Engineer: The target is a PaaI family thioesterase from Acuticoccus: MDAGKVMDDGWTALSGQGYMDWVGPLLMRTLPDGDVRYAMRVEERHLNGFGIVHGGAIMTFLDHAIGVYGSRTHDAPGQATINLNVSFVEGVMAGSLLEAEIEVVRTTRSVIFLRGTARVGDTVVATADGVWKIRRPRS

The starting binder is a nanobody: QVQLVESGGGLVQAGGSLRLSCAASGSISRYIRMGWYRQAPGKQRELVAAIWKDGLIIYADSVKGRFTLSRDNAKNTVYLQMNSLKPEDTAVYYCNVKREGSYWGQGTQVTVSS

Computed backbone of the complex, before any changes:
């Protein structure tokens, strides 16, 4: 019935996120001011052959979290990724809560520029920036 | 610029029901998110339920299964059906809409007596 368990501090596991469901689940938290936060719980299945989180899993998380952040906080519906640049700063261990801090750099009619920082606690583990195409319904 | 008209609050006995309504000016299709927050005395404002433009609906765990959020685009209105009310649901309930910024209603008191 309910897919996710509430983790520390009120995280809600989302479903129906397509490919992200296979990597995730994506966790979402709404702040008192109405802003949103995204996270992912890292498990053994996310690890590479060296025992740290696979860069592909981090990229999937950031691509999805940053993209939906744009559509859920700004007038940027239905985005498709044009560009995502990721720098991997620190290895991530199983059991970690990988949290994205996301900033909208600029929204135009047709594209949204975003950046994100992935953290485990206070430690930056990856950074990202990118451009998403906005897809507007005809009206 | 966005005007929100809230209604439906009041006093109700535990186990009862209330339906909150929030009518928004302009077209509801331009809103990124609509929903309800609540604030009890001495507590932080918390999300109760929200619906995003892409159809995602989130409920606070404490109200899941008891509250239902729905949207009527023709009336530019979002509704919160509150069933099986508990004294812990007592709070001021705020309509919230997100467009280019965040807009809040004036709040409506819901009081649930035991």
């Amino acid at each position: 019935m309910d897919a996710g368990k509430v983790m520390d501090d009120g995280w809600t596991a989302l479903s129906g996120q397509g490919y992200m469901d296979w990597v995730g689940p994506l966790l979402m938290r709404t702040l008192p001011d109405g802003d949103v936060r995204y996270a992912m719980r890292v498990e053994e299945r996310h690890l590479n052959g060296f025992g740290i989180v696979h860069g592909g899993a981090i990229m999937t998380f950031l691509d999805h979290a940053i993209g939906v952040y744009g559509s859920r906080t700004h007038d940027a519906p239905g985005q498709a990724t044009i560009n995502l640049n990721v720098s991997f700063v620190e290895g991530v261990m199983a059991g970690s809560l990988l949290e994205a801090e996301i900033e909208v750099v600029r929204t135009t009619r047709s594209v949204i520029f975003l950046r994100g920082t992935a953290r485990v606690g206070d430690t930056v583990v990856a950074t990202a920036d990118g451009v998403w195409k906005i897809r507007r319904p005809r009206s | 610029q966005v005007q929100l008209v809230e209604s439906g609050g009041g006093l109700v006995q535990a186990g009862g029901s209330l339906r909150l309504s929030c009518a928004a000016s302009g077209s509801i299709s331009r809103y990124i998110r609509m929903g309800w927050y609540r604030q009890a005395p001495g507590k932080q404002r918390e999300l109760v339920a929200a619906i995003w433009k892409d159809g995602l609906i989130i409920y606070a765990d404490s109200v899941k299964g008891r509250f239902t959020l729905s949207r009527d685009n023709a009336k530019n209105t979002v509704y919160l059906q509150m069933n099986s009310l508990k004294p812990e649901d007592t709070a001021v309930y705020y309509c919230n809409v997100k467009r280019e910024g965040s807009y809040w209603g004036q709040g409506t008191q819901v009081t649930v007596s035991s």

How does it sit?

Analyst: All structures and outcomes here are computed predictions about the interface, not measurements. Numbering is sequential along each chain, with no antibody scheme.

The binder's Ile32, in CDR1, lies against target residues Arg72 through Asp75. In CDR2, Trp52 and Leu56 touch the target's Met28 and Arg72, while Asp54 forms a salt bridge with that arginine. Lys98, in CDR3, hydrogen-bonds to the backbone of target Thr73.

Engineer: Binder Ile58, in CDR2, touches target Thr12. What is predicted for Ile58Leu?

Analyst: Improvement. Leucine rests on target Met28, and binder Arg45 gains a hydrogen bond to the target's Pro32 backbone. Moving the side chain's branch outward may suit this hydrophobic patch. This becomes the parent sequence.

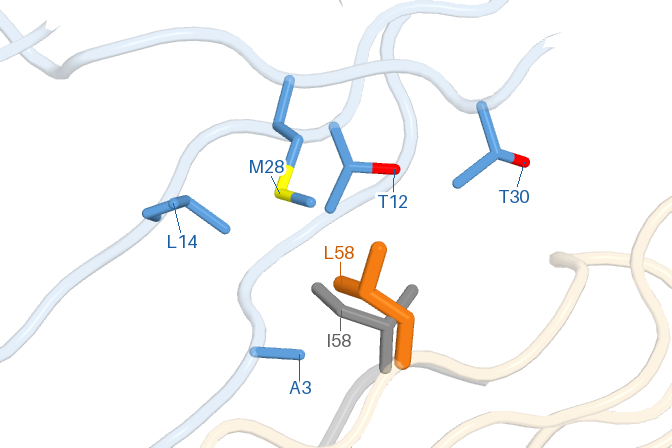
Ile58Leu near target Thr12 and Met28, with the old side chain gray, the new one orange and target residues blue. Throughout, dashed lines are the polar contacts of just the one model drawn; the description keeps to bonds found in a majority of the models.

Engineer: Binder Asp54 pairs with target Arg72, Leu56 touches target Met28 and Arg72, and Lys98 meets target Thr73. Would Asp54Phe + Leu56Met + Lys98Tyr make the binder better?

Analyst: Probably not; it looks far worse, with no reliable placement on the target. Removing the salt bridge may contribute, but the three effects can't be separated.

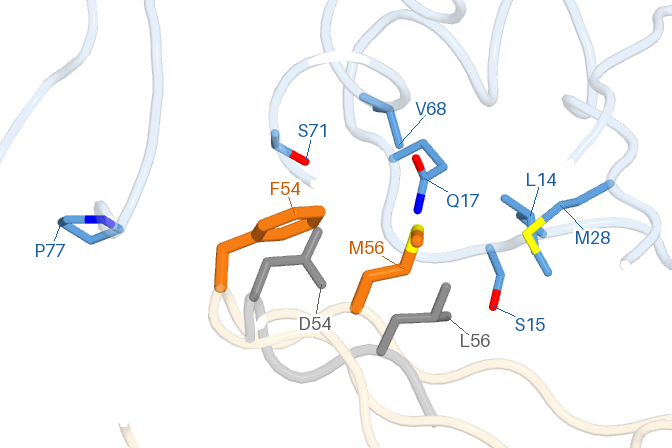
Leu56Met and Asp54Phe near target Leu14, Gln17 and Met28.

Engineer: Binder Ile32 lies against target Arg72, Thr73 and His74. Might Ile32Thr bind more poorly?

Analyst: No; predicted binding is similar. Threonine keeps those contacts and hydrogen-bonds to Arg72's backbone, while binder Lys53 and Glu100 gain contacts. Binder Trp52 loses its own bond to that backbone, perhaps offsetting the gains. The parent sequence stays.

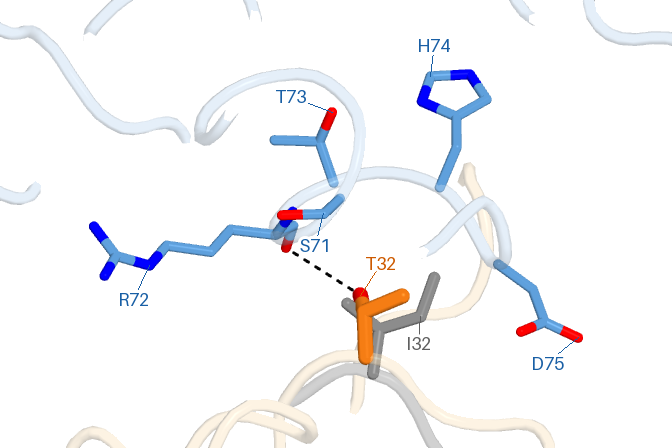
Ile32Thr beside target Arg72, Thr73 and His74.

Engineer: Binder Leu56 rests on target Met28 and Arg72. Does binding survive Leu56Lys intact?

Analyst: No, it is predicted to weaken sharply, and no dependable complex emerges. Lysine probably fits badly because it brings positive charge beside an arginine and a nonpolar methionine.

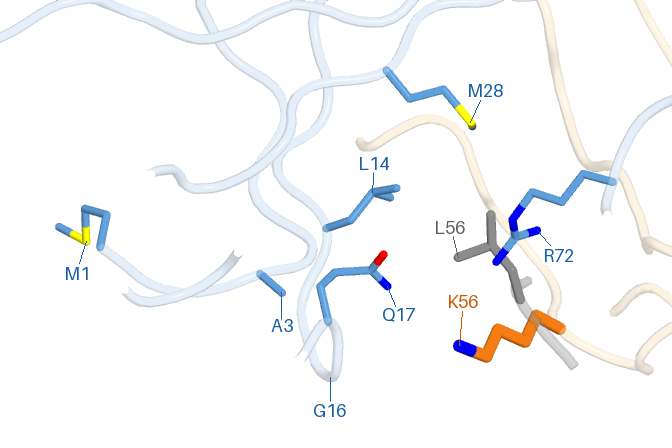
Leu56Lys near target Leu14, Met28 and Arg72.

Engineer: Back to binder Ile32, against target Arg72 through His74. Does Ile32Tyr retain less affinity than the parent sequence?

Analyst: Yes, much less is expected, and its position on the target becomes uncertain. The ring may be too bulky to sit comfortably there.

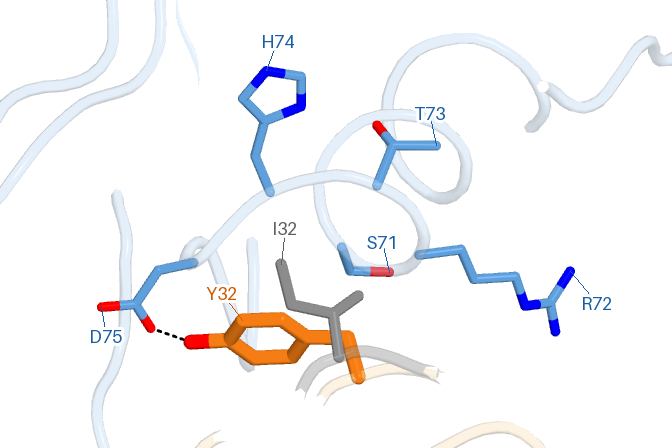
Ile32Tyr beside target Ser71 through Asp75.

Engineer: Besides Ile32 on that stretch, binder Lys53 grazes target Asp75, and binder Gly55 has no consistent contact. What happens with Ile32Ser + Lys53Asn + Gly55Ile?

Analyst: Predicted binding drops steeply, with no trustworthy pose. Serine offers less packing surface, and replacing glycine could strain the CDR2 turn, but neither cause is isolated.

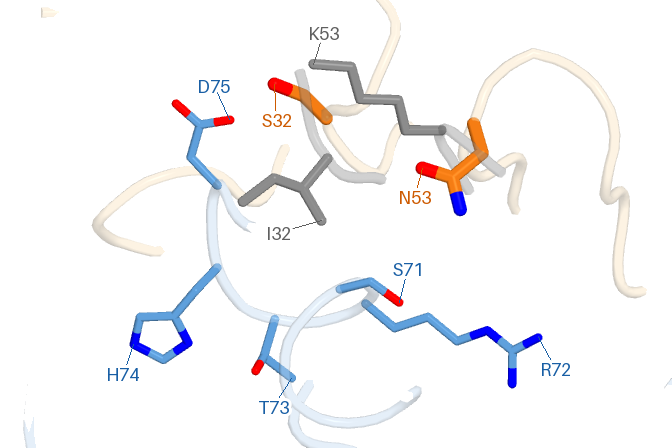
Ile32Ser and Lys53Asn, laid onto the earlier design's pose, near target Arg72 through Asp75.

Engineer: Binder Ile32 still touches target Arg72 through His74, Arg33 bonds to the target's Gly34 backbone, and Ser102, in CDR3, brushes target Asp33. Briefly, what is predicted for Ile32Thr + Arg33Ser + Ser102Asn?

Analyst: Large improvement. Thr32 bonds to the target's Arg72 backbone, Ser33 makes no steady contact, and Asn102 rests on target Gly34. Binder Lys98 and Glu100 gain backbone partners in target Gly34 and Thr73, respectively. Ile32Thr alone changed little, so the other swaps probably matter, perhaps by letting CDR3 settle closer. All three enter the parent sequence.

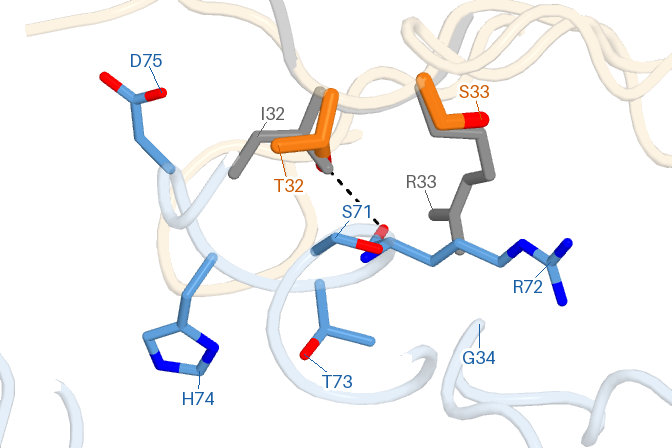
Ile32Thr and Arg33Ser near target Gly34 and Arg72 through Asp75.

Engineer: Binder Arg30 now forms a salt bridge with target Asp75, Thr32 bonds to target Arg72, and Asn102 touches target Gly34. Would Arg30Ser + Thr32Tyr + Asn102Ser help?

Analyst: Probably not; predicted binding is far worse. Tyrosine spreads over target Arg72 through Asp75, but the salt bridge disappears, Ser102 only grazes target Asp33, and binder Glu100 loses its backbone bond. Those losses plausibly outweigh the ring's contacts.

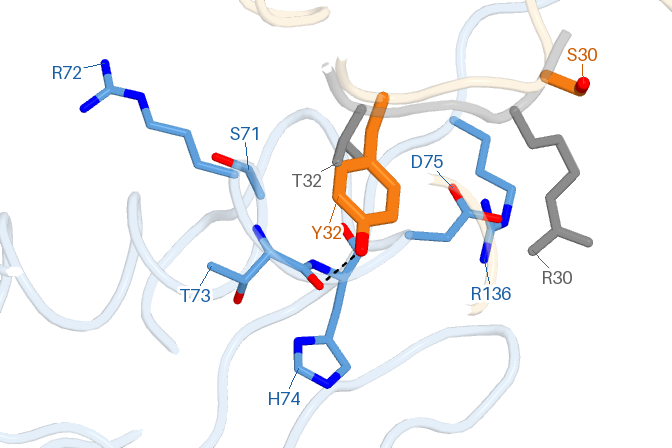
Thr32Tyr and Arg30Ser near target Arg72, Asp75 and Arg136.

Engineer: Binder Trp52 touches target Met28, Thr30 and Arg72, and bonds to Arg72's backbone. Might Trp52Phe bind more poorly?

Analyst: No; similar binding is expected. Phenylalanine keeps the Met28 and Arg72 contacts without the hydrogen bond, suggesting that aromatic packing matters more. The parent sequence keeps tryptophan.

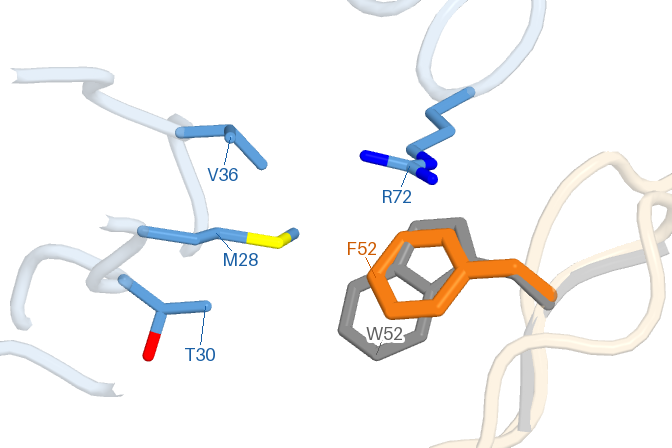
Trp52Phe among target Met28, Thr30, Val36 and Arg72.

Engineer: Binder Leu56 still touches target Met28 and Arg72. Does binding survive Leu56Ile intact?

Analyst: Yes, and it is predicted to improve. Isoleucine contacts target Leu14 instead. In the binder's framework, Tyr37 gains a hydrogen bond to target Thr30 as Leu47 loses touch with it. The different branching may seat the binder better while staying hydrophobic. This swap joins the parent sequence.

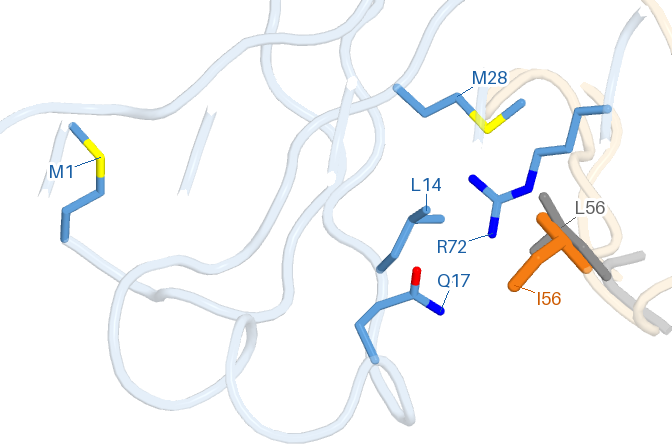
Leu56Ile near target Leu14, Met28 and Arg72.

Engineer: Binder Tyr59 has no lasting target contact. Does Tyr59Leu retain less affinity than the parent sequence?

Analyst: No, predicted affinity is about the same. Leucine only brushes target Val6, so this position seems peripheral. The swap isn't kept.

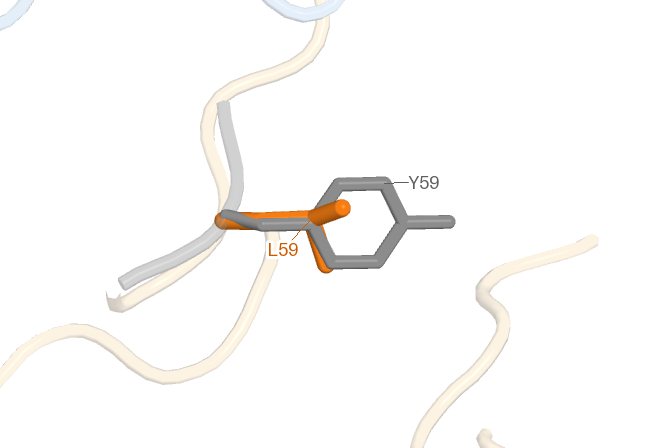
Tyr59Leu, with no target residue close enough to draw.

Engineer: Binder Glu100 touches target His74 and bonds backbone to backbone with target Thr73. What happens with Glu100Arg?

Analyst: Modelled binding stays put. Arginine merely grazes those residues, but binder Arg99 gains a backbone bond with target Asp75, which may compensate. The parent sequence keeps glutamate.

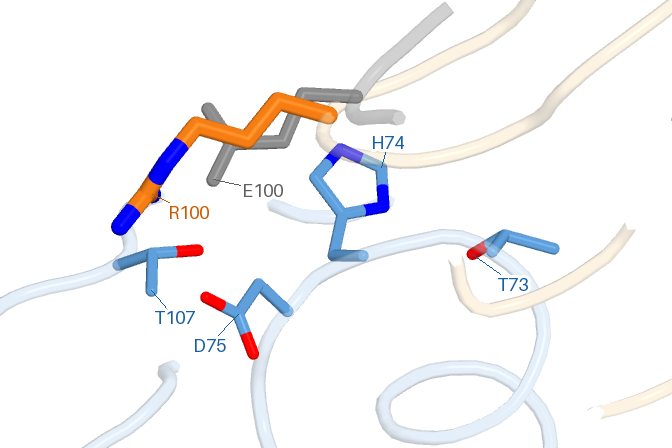
Glu100Arg near target Thr73, His74 and Asp75.

Engineer: Binder Thr32 and Trp52 both bond to the target's Arg72 backbone, and Asn102 meets target Gly34. Sum up the prediction for Thr32Asn + Trp52Tyr + Asn102Gln.

Analyst: Steep decline. No convincing arrangement emerges. Disturbing two partners of Arg72 together could be costly, though no single swap can be blamed.

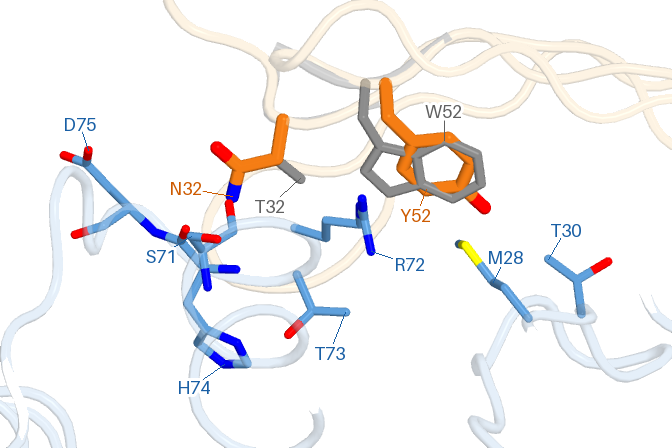
Thr32Asn and Trp52Tyr near target Met28, Thr30 and Arg72.

Engineer: With binder Asn102 resting on target Gly34, would Asn102Trp make the binder better?

Analyst: Probably not; it looks worse. Tryptophan reaches target Gly34 and Asp35, but binder Trp52 loses its hydrogen bond, and Lys98 trades the backbone of target Gly34 for that of Thr73. The bulk seems to shift neighboring contacts unfavorably.

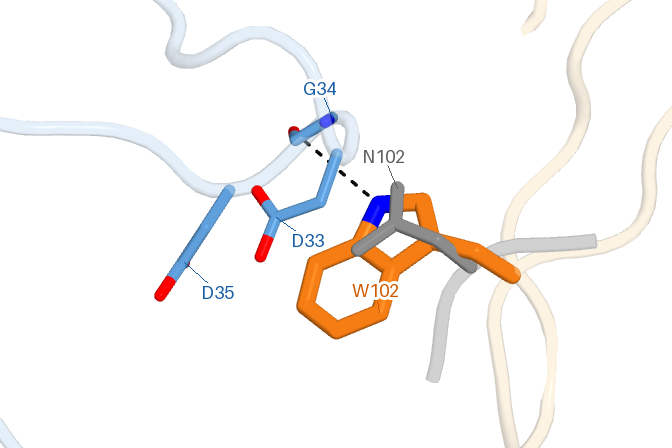
Asn102Trp beside target Asp33, Gly34 and Asp35.

Engineer: Binder Thr32 and Glu100 bond to the backbone of target Arg72 and Thr73, and Ile56 touches target Leu14. Might Thr32Ile + Ile56Tyr + Glu100Lys bind more poorly?

Analyst: Yes, much poorer binding is expected, and the binder can't be placed confidently. Losing threonine's hydroxyl or crowding position 56 might contribute, but no contacts are available to settle it.

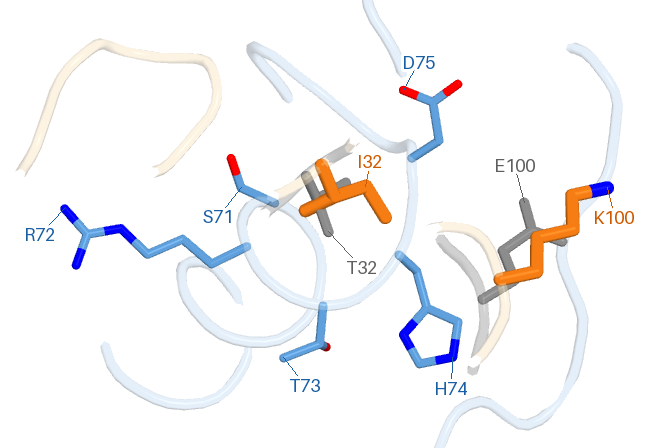
Thr32Ile and Glu100Lys near target Arg72 through Asp75.

Engineer: Binder Ile56 and Leu58 cover target Leu14, Thr12 and Met28, while binder Gly101 skims target Thr73. Does binding survive Ile56Thr + Leu58Asn + Gly101Asp intact?

Analyst: No, it weakens greatly in the prediction, leaving no reliable pose. Making two hydrophobic contacts polar is a plausible cause, though the aspartate could also hurt.

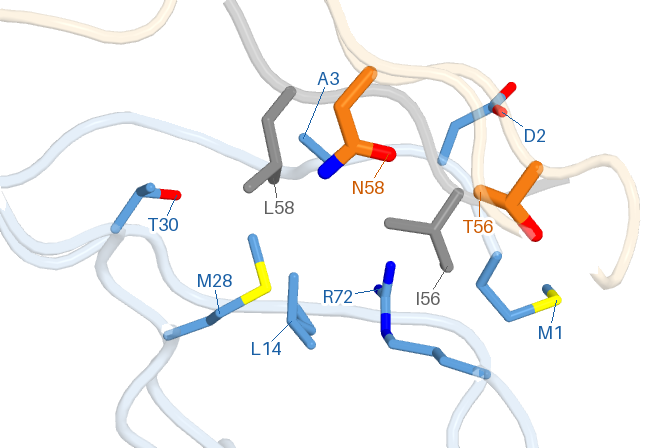
Leu58Asn and Ile56Thr near target Leu14, Met28 and Thr30.

Engineer: Binder Thr32 touches target Arg72 and His74 and bonds to Arg72's backbone. Does Thr32Tyr alone retain less affinity than the parent sequence?

Analyst: Yes, it is predicted to retain less. Tyrosine lies along target Thr73 through Asp75 and bonds to Asp75's backbone, while binder Glu100 loses its bond to target Thr73. That loss also accompanies Arg30Ser + Thr32Tyr + Asn102Ser, suggesting that the ring displaces CDR3.

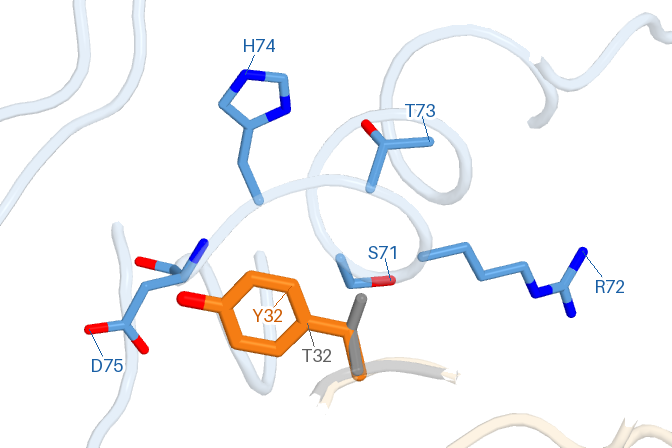
Thr32Tyr beside target Arg72 through Asp75.

Engineer: Which design comes out best overall?

Analyst: The one carrying Ile32Thr + Arg33Ser + Leu56Ile + Ile58Leu + Ser102Asn, which has a confidently modelled interface and is predicted to bind far better than the start: QVQLVESGGGLVQAGGSLRLSCAASGSISRYTSMGWYRQAPGKQRELVAAIWKDGIILYADSVKGRFTLSRDNAKNTVYLQMNSLKPEDTAVYYCNVKREGNYWGQGTQVTVSS

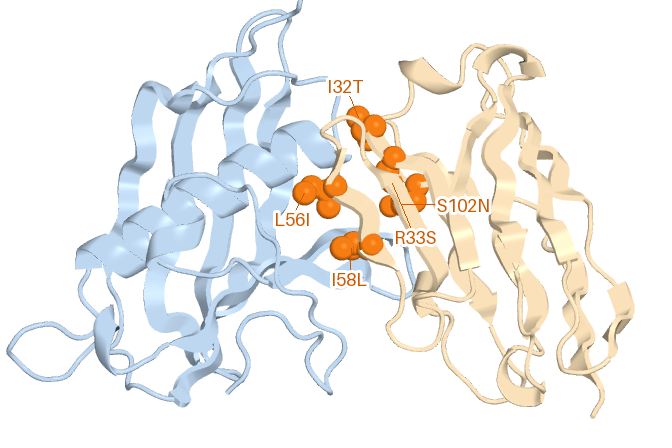
The whole final complex, target pale blue and binder pale orange, with side chains that differ from the start as orange spheres.

Engineer: What does this target want from a binder?

Analyst: The predictions favor branched hydrophobic residues over the target's Thr12, Leu14 and Met28: isoleucine at binder position 56 and leucine at 58, each supported by a single swap. Around target Arg72, they favor tryptophan or phenylalanine at 52 and a compact residue such as threonine at 32. Binder Asp54 supplies a salt bridge there, though its value is never isolated.

The binder's Lys98 and Glu100 hold the target's backbone at Gly34 and Thr73, with framework Tyr37 and Arg45 adding hydrogen bonds nearby. Binder Ser33 and Asn102 are favored as a set with Thr32, while position 59 tolerates leucine and 100 tolerates arginine.

The predictions argue against lysine at 56, tyrosine at 32 and tryptophan at 102. A larger side chain can touch more of this target and still lower predicted binding, apparently by costing its neighbors their hydrogen bonds to the target's backbone.